Mutating an antibody against a Lentinula edodes serine protease inhibitor

A lone leucine, set in a loop of mostly polar and charged residues, marks the site considered here on a serine protease inhibitor from Lentinula edodes. The binder is an antibody Fv. All structures and effects on binding described below are computed predictions, not laboratory measurements.

Target sequence: SLETGRYLIHNGNNIVSRNLAEDRSLNPKRIVLLEPTDKIQLTWIIEKSGDEYILNNRGAPTAHIEDHVFALLIHQEGATKWSIEAVPRHGRNAYIIKGSDGKGWVAPDKAGEQIIYRTLIVGPSEPPTFPLNQVFQIIKLE

Starting antibody: VH: QVQLVQSGAEVKKPGASVKVSCKAFGYTFGLFLMHWVRQAPGQGLEWVGWIIGGSDITNYAQKFQGRVTMTRDTSISTAYMELSRLRSDDTAVYYCARVRPSVEGFAIWGQGTMVTVSS VL: DIQMTQSPSSVSASVGDRVTIACRASESISKFLNWYQQRPGKAPQLLIYAASTLHSGVPSRFSGSGSGTDFTLTINSLQPEDFATYYCQQGLEPPITFGGGTKLEIK

The prefixes H: and L: denote the antibody's heavy and light chains, and unprefixed residues belong to the target. Numbering is sequential along each chain. Each mutant is built on and compared with the baseline, the best design so far.

In what direction, if any, would H:p.Glu104Asp move predicted binding? Upward. This CDR-H3 residue keeps its salt bridge to Arg30, although the shorter aspartate stops packing against that arginine and sits near the like charge of Asp23. These contacts do not explain the gain. The mutation enters the baseline.

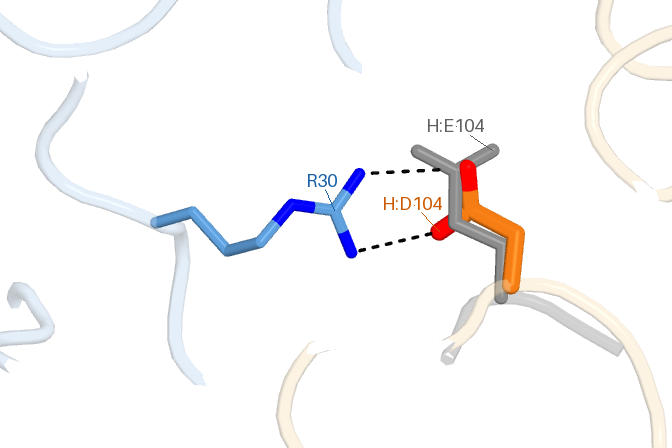
H:p.Glu104Asp beside Arg30, with the old side chain gray, the new one orange and the target blue. The close-ups each come from a single predicted structure, whose polar contacts are dashed; the text goes by what most predictions agree on, which may be fewer bonds.

After L:p.Lys31Ser, is the antibody predicted to bind more or less avidly? Apparently neither. Neither side chain at this CDR-L1 position makes lasting contact with the target, which may be why losing the charge matters little. The baseline stands.

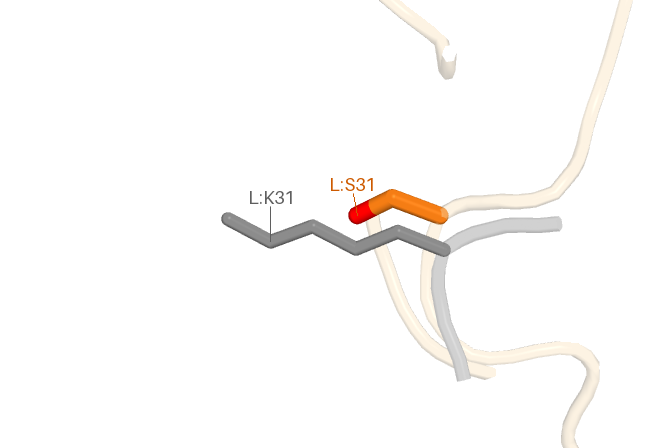
L:p.Lys31Ser, with no target residue near enough to draw.

Is H:p.Gly53His something I'd regret ordering? Probably; predicted binding gets worse. The CDR-H2 backbone hydrogen bond to His75 survives, and H:Ile52 gains contact with the same histidine, so lost contacts are not the explanation. Glycine may allow a loop shape that larger residues strain, and it stays.

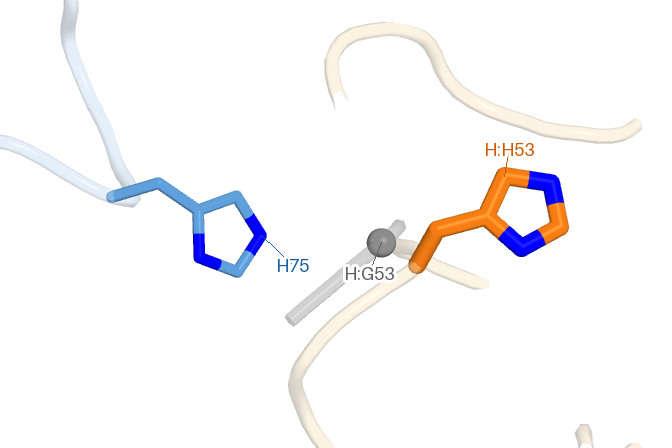
H:p.Gly53His beside His75.

Would H:p.Leu31Phe + H:p.Gly54Gln leave the antibody binding any differently from the baseline? Yes, more weakly, as modelled. In CDR-H1, phenylalanine keeps the contact with Ile65 and also reaches Leu72. In CDR-H2, glutamine rests against His75 but loses glycine's backbone hydrogen bond to it. That loss could outweigh the added packing, though neither mutation is tested alone. Both are dropped.

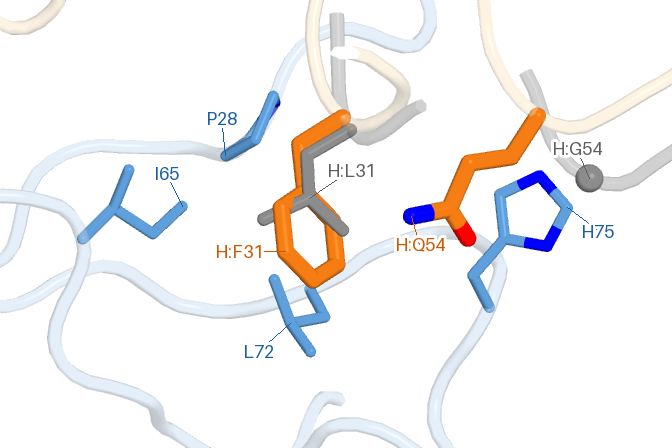
H:p.Leu31Phe + H:p.Gly54Gln with Pro28, Ile65, Leu72 and His75.

Might the H:p.Ser55His mutant be expected to bind more poorly? No; it is predicted to bind better. The CDR-H2 serine only grazes His75, and the histidine has no steady partner on the target, so any benefit is presumably indirect. It joins H:Asp104 in the baseline.

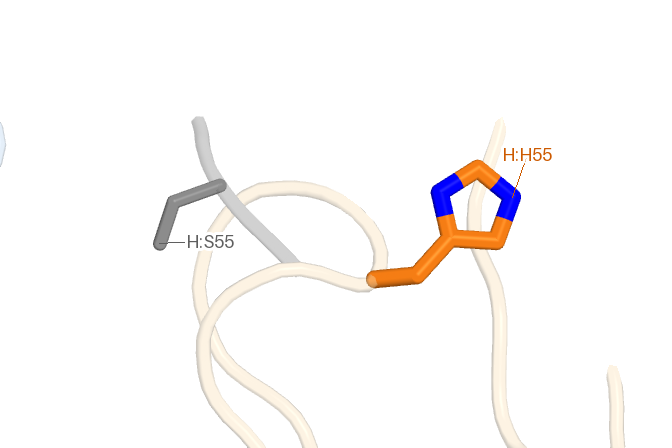
H:p.Ser55His, with the old binder laid onto the new pose and no target residue near enough to draw.

Which label fits H:p.Asp104Tyr: beneficial, detrimental or neutral? Detrimental, by prediction. Tyrosine lies against Arg30 but cannot replace the salt bridge, and new hydrogen bonds elsewhere do not rescue the mutant. Arg30 seems to prefer an acidic partner, and the aspartate stays.

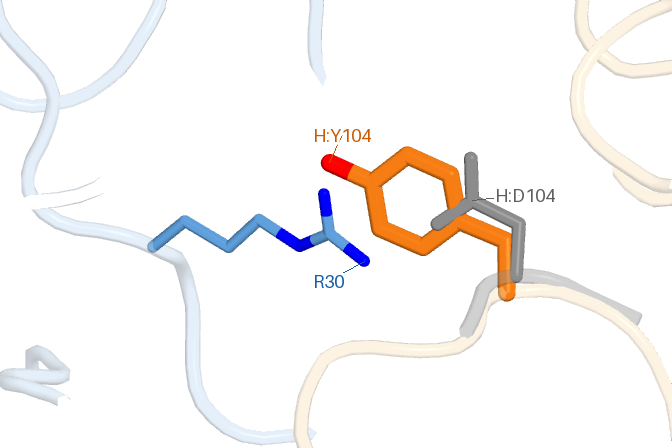
H:p.Asp104Tyr beside Arg30.

Which way, if at all, would H:p.Gly53Glu shift computed binding? Downward. Glycine brushes Ile74 and His75 in this baseline, whereas glutamate finds no stable contact, and packing elsewhere on Ser25, Leu26 and Phe70 is lost. Two quite different replacements now fare worse, suggesting that this loop needs glycine's small size or flexibility.

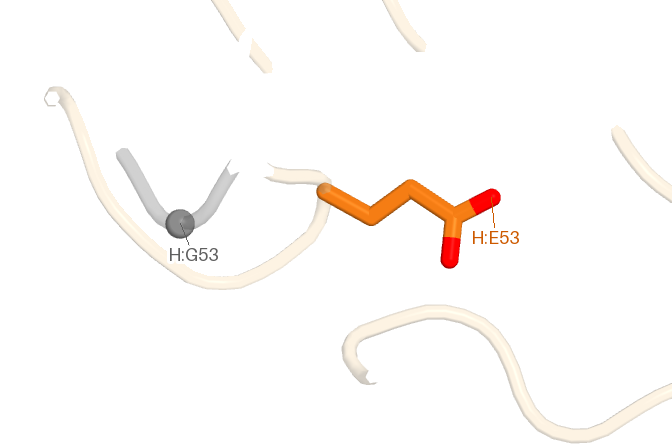
H:p.Gly53Glu, with the old binder overlaid on the new pose and no target residue within drawing range.

After L:p.Leu92Tyr, does the modelled antibody bind more or less avidly? Far less avidly, it seems. This CDR-L3 position keeps its backbone-to-backbone hydrogen bond with Arg24, and tyrosine adds packing and another hydrogen bond there. However, H:Leu31 leaves Ile65, H:Leu33 leaves Ser25 and H:Ile52 leaves Leu26. The bulky ring may shift the antibody at the heavy chain's expense. Leucine is retained.

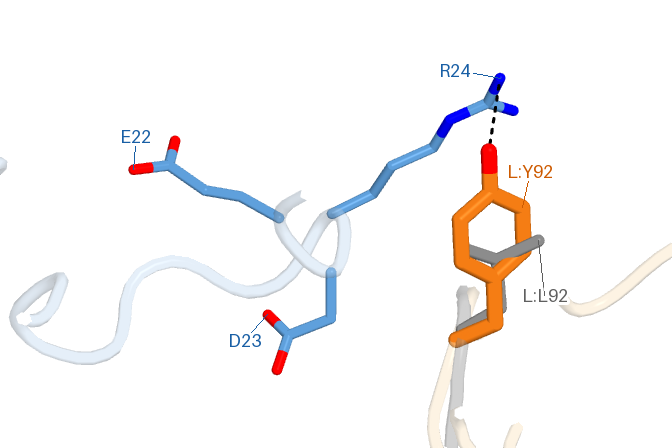
L:p.Leu92Tyr with Glu22, Asp23 and Arg24.

Would I regret ordering H:p.Trp50Met + H:p.Ile52Gln? Probably; predicted binding gets much worse. Both original CDR-H2 residues press against Leu26. Methionine makes no steady contact, and glutamine keeps only Ile74. Although H:Ile57 now reaches Leu26, poorer hydrophobic cover of that leucine is a plausible cause. The blame cannot be divided, and neither mutation is kept.

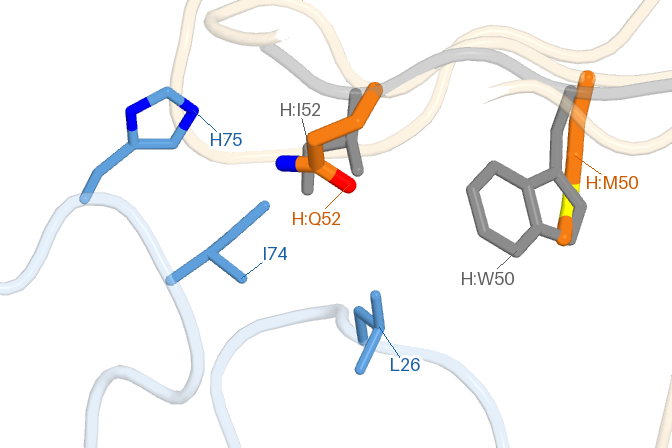
H:p.Trp50Met + H:p.Ile52Gln with Leu26, Ile74 and His75.

Would H:p.Ile57Leu make the antibody bind any differently? No, predicted binding is essentially the same. Either isomer at this CDR-H2 position lies against Ile74, so a similar hydrophobic surface appears to serve, despite some reshuffled contacts elsewhere. The baseline keeps isoleucine.

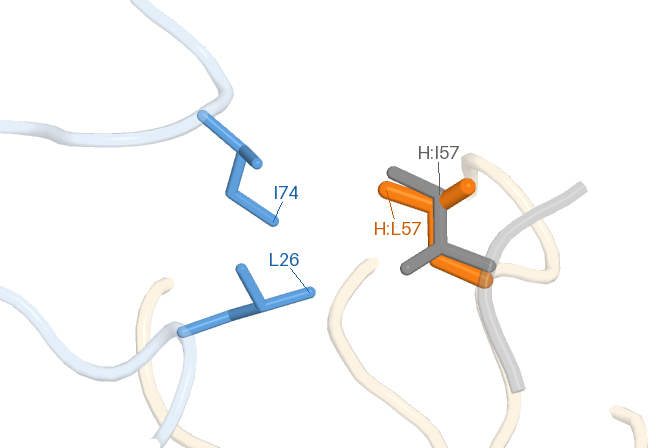
H:p.Ile57Leu with Leu26 and Ile74.

Might H:p.Val99Asn be expected to weaken binding? No; similar binding is predicted. The CDR-H3 valine scarcely reaches Asn27, while asparagine forms a hydrogen bond with it. The new bond may only repay the cost of removing water from the amide. Valine stays.

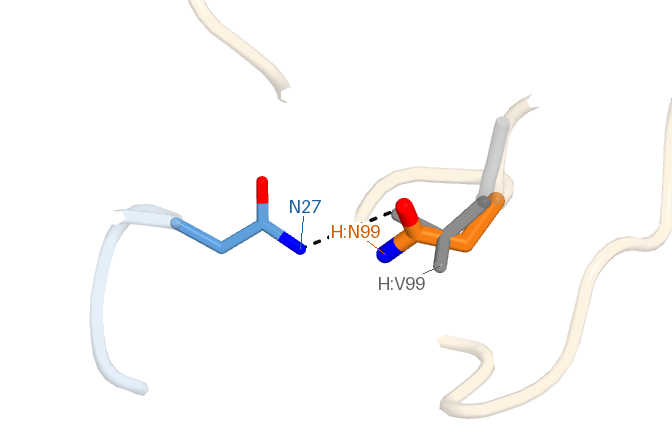
H:p.Val99Asn beside Asn27.

Is H:p.Leu31Tyr + H:p.Trp50Tyr beneficial, detrimental or neutral? It is computed to be detrimental. H:Tyr31 keeps Ile65, adds Leu72 and His75, and hydrogen-bonds to the backbone of Gly78, but H:Tyr50 hardly meets Leu26. Weaker packing on Leu26 may be responsible, although a ring at H:31 could also be unfavorable. The pair is set aside.

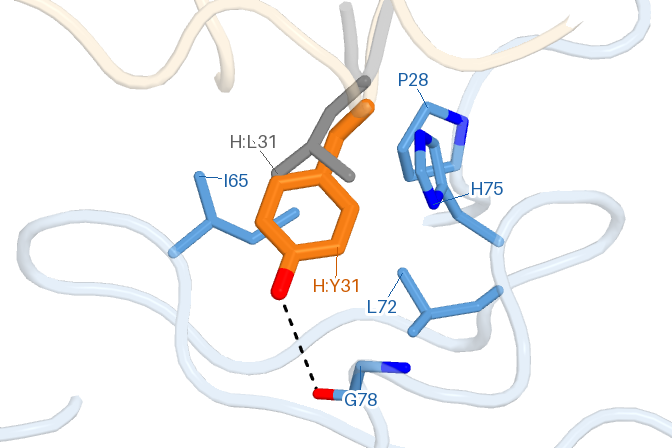
H:p.Leu31Tyr with Pro28, Ile65, Leu72, His75 and Gly78.

In what direction, if any, would H:p.Leu33Glu + H:p.Asp104Glu move predicted binding? Upward. In CDR-H1, H:Glu33 preserves leucine's packing against Ser25 and Asn27 and its backbone hydrogen bond to Asn27, while adding a hydrogen bond to the backbone of Leu26. H:104 returns to its starting residue and still pairs with Arg30. A carboxylate suits a backbone amide, so the new bond is a plausible source of the gain, but H:Glu33 is not tested alone. Both mutations enter the baseline.

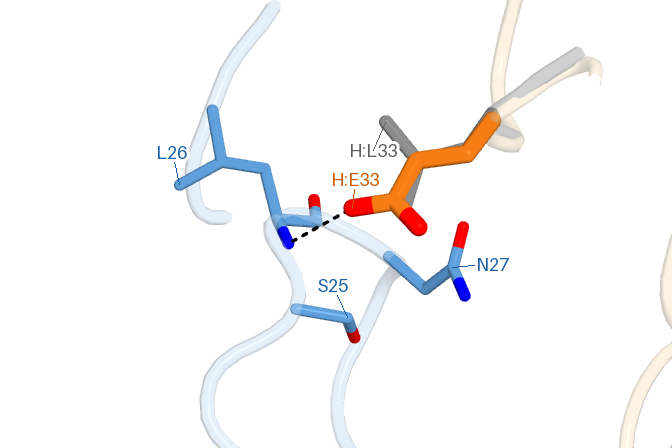
H:p.Leu33Glu with Ser25, Leu26 and Asn27.

After H:p.Pro101Leu, is binding expected to be more or less avid? Slightly less, it seems. The CDR-H3 proline nestles against Ile65, Glu66 and Phe70, whereas leucine holds only Glu66. New contacts from H:Tyr27 and H:Thr28 to Ile65 may soften the loss. The compact proline remains.

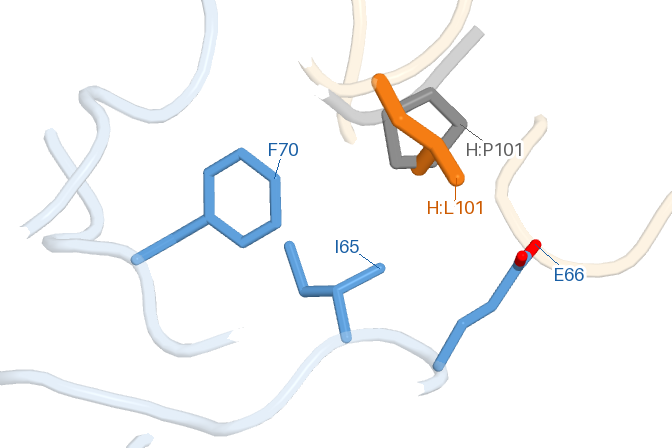
H:p.Pro101Leu with Ile65, Glu66 and Phe70.

Is H:p.Ser102Leu + L:p.Phe32Asn an order I'd regret? Probably; computed binding gets worse. In CDR-H3, leucine touches His68 but lacks serine's hydrogen bonds to His68 and Gln114. In CDR-L1, phenylalanine spans Ala21, Glu22 and Asp23, while asparagine merely skims Asp23. Either loss could account for the result, and both original residues stay.

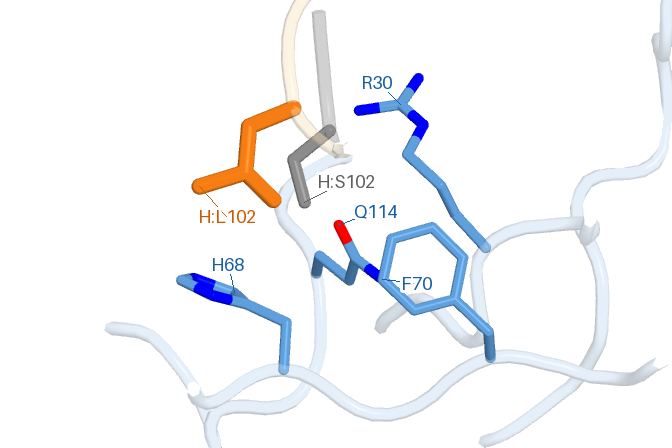
H:p.Ser102Leu with Arg30, His68, Phe70 and Gln114.

Would H:p.Glu33Arg leave the antibody binding any differently from the baseline? Yes, far more weakly, by prediction. The mutant cannot be placed reliably on the target, so its contacts are unknown. Arginine is longer than glutamate and donates hydrogen bonds instead of accepting them, which probably suits the loop from Ser25 to Asn27 poorly. Glutamate is retained.

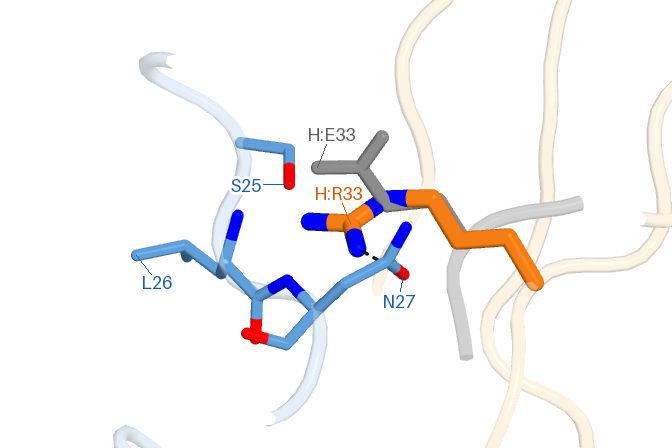
H:p.Glu33Arg with Ser25, Leu26 and Asn27.

Might the L:p.Glu93Gly mutant be expected to bind more poorly? No; predicted binding is similar. The CDR-L3 glutamate lies along Arg24 and forms a salt bridge with it, while glycine makes only a glancing contact. This charge pair apparently contributes little overall, perhaps because water competes for it. The baseline is unchanged.

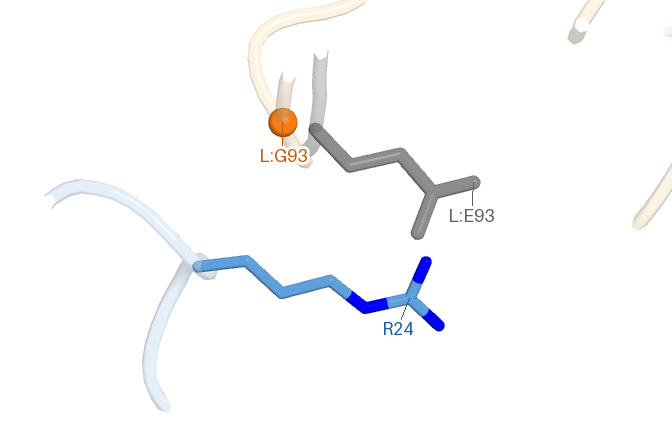
L:p.Glu93Gly beside Arg24.

The best design overall carries H:p.Leu33Glu + H:p.Ser55His, with H:104 back at its original glutamate. It is predicted to bind far better than the starting antibody, and its interface is modelled with confidence.

Final antibody: VH: QVQLVQSGAEVKKPGASVKVSCKAFGYTFGLFEMHWVRQAPGQGLEWVGWIIGGHDITNYAQKFQGRVTMTRDTSISTAYMELSRLRSDDTAVYYCARVRPSVEGFAIWGQGTMVTVSS VL: DIQMTQSPSSVSASVGDRVTIACRASESISKFLNWYQQRPGKAPQLLIYAASTLHSGVPSRFSGSGSGTDFTLTINSLQPEDFATYYCQQGLEPPITFGGGTKLEIK

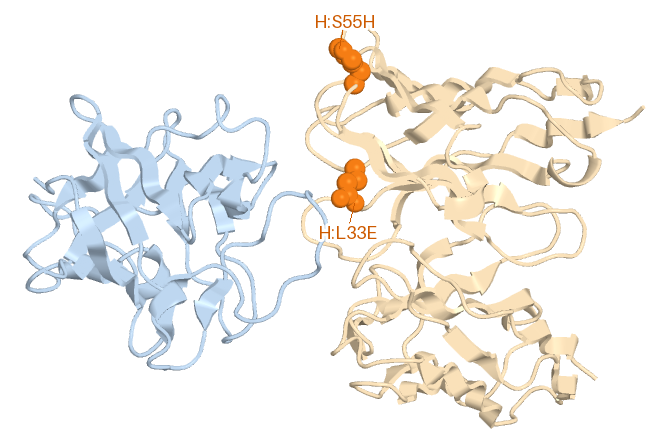
The whole final complex, with the target pale blue, the antibody pale orange and the side chains that differ from the start as orange spheres.

Against this target, the predictions favor an antibody that meets Leu26 in two ways: H:Glu33 accepts a hydrogen bond from its backbone, and the hydrophobic H:Trp50 and H:Ile52 pack against it. They also favor an acid at H:104 for Arg30 and, more mildly, proline at H:101 against Ile65 and Phe70. Paired mutations suggest keeping leucine at H:31, a small hydrogen-bonding residue at H:102 for His68 and Gln114, and an aromatic ring at L:32. Histidine at H:55 is favored without an evident contact, while L:31, L:93, H:57 and H:99 tolerate the replacements tried.

The predictions argue most strongly against arginine at H:33, tyrosine at L:92, and replacing H:Trp50 and H:Ile52 together with methionine and glutamine. They also disfavor giving up glycine at H:53. Extra contacts from a larger side chain are no sure benefit here, especially when existing packing or hydrogen bonds are lost at the same time.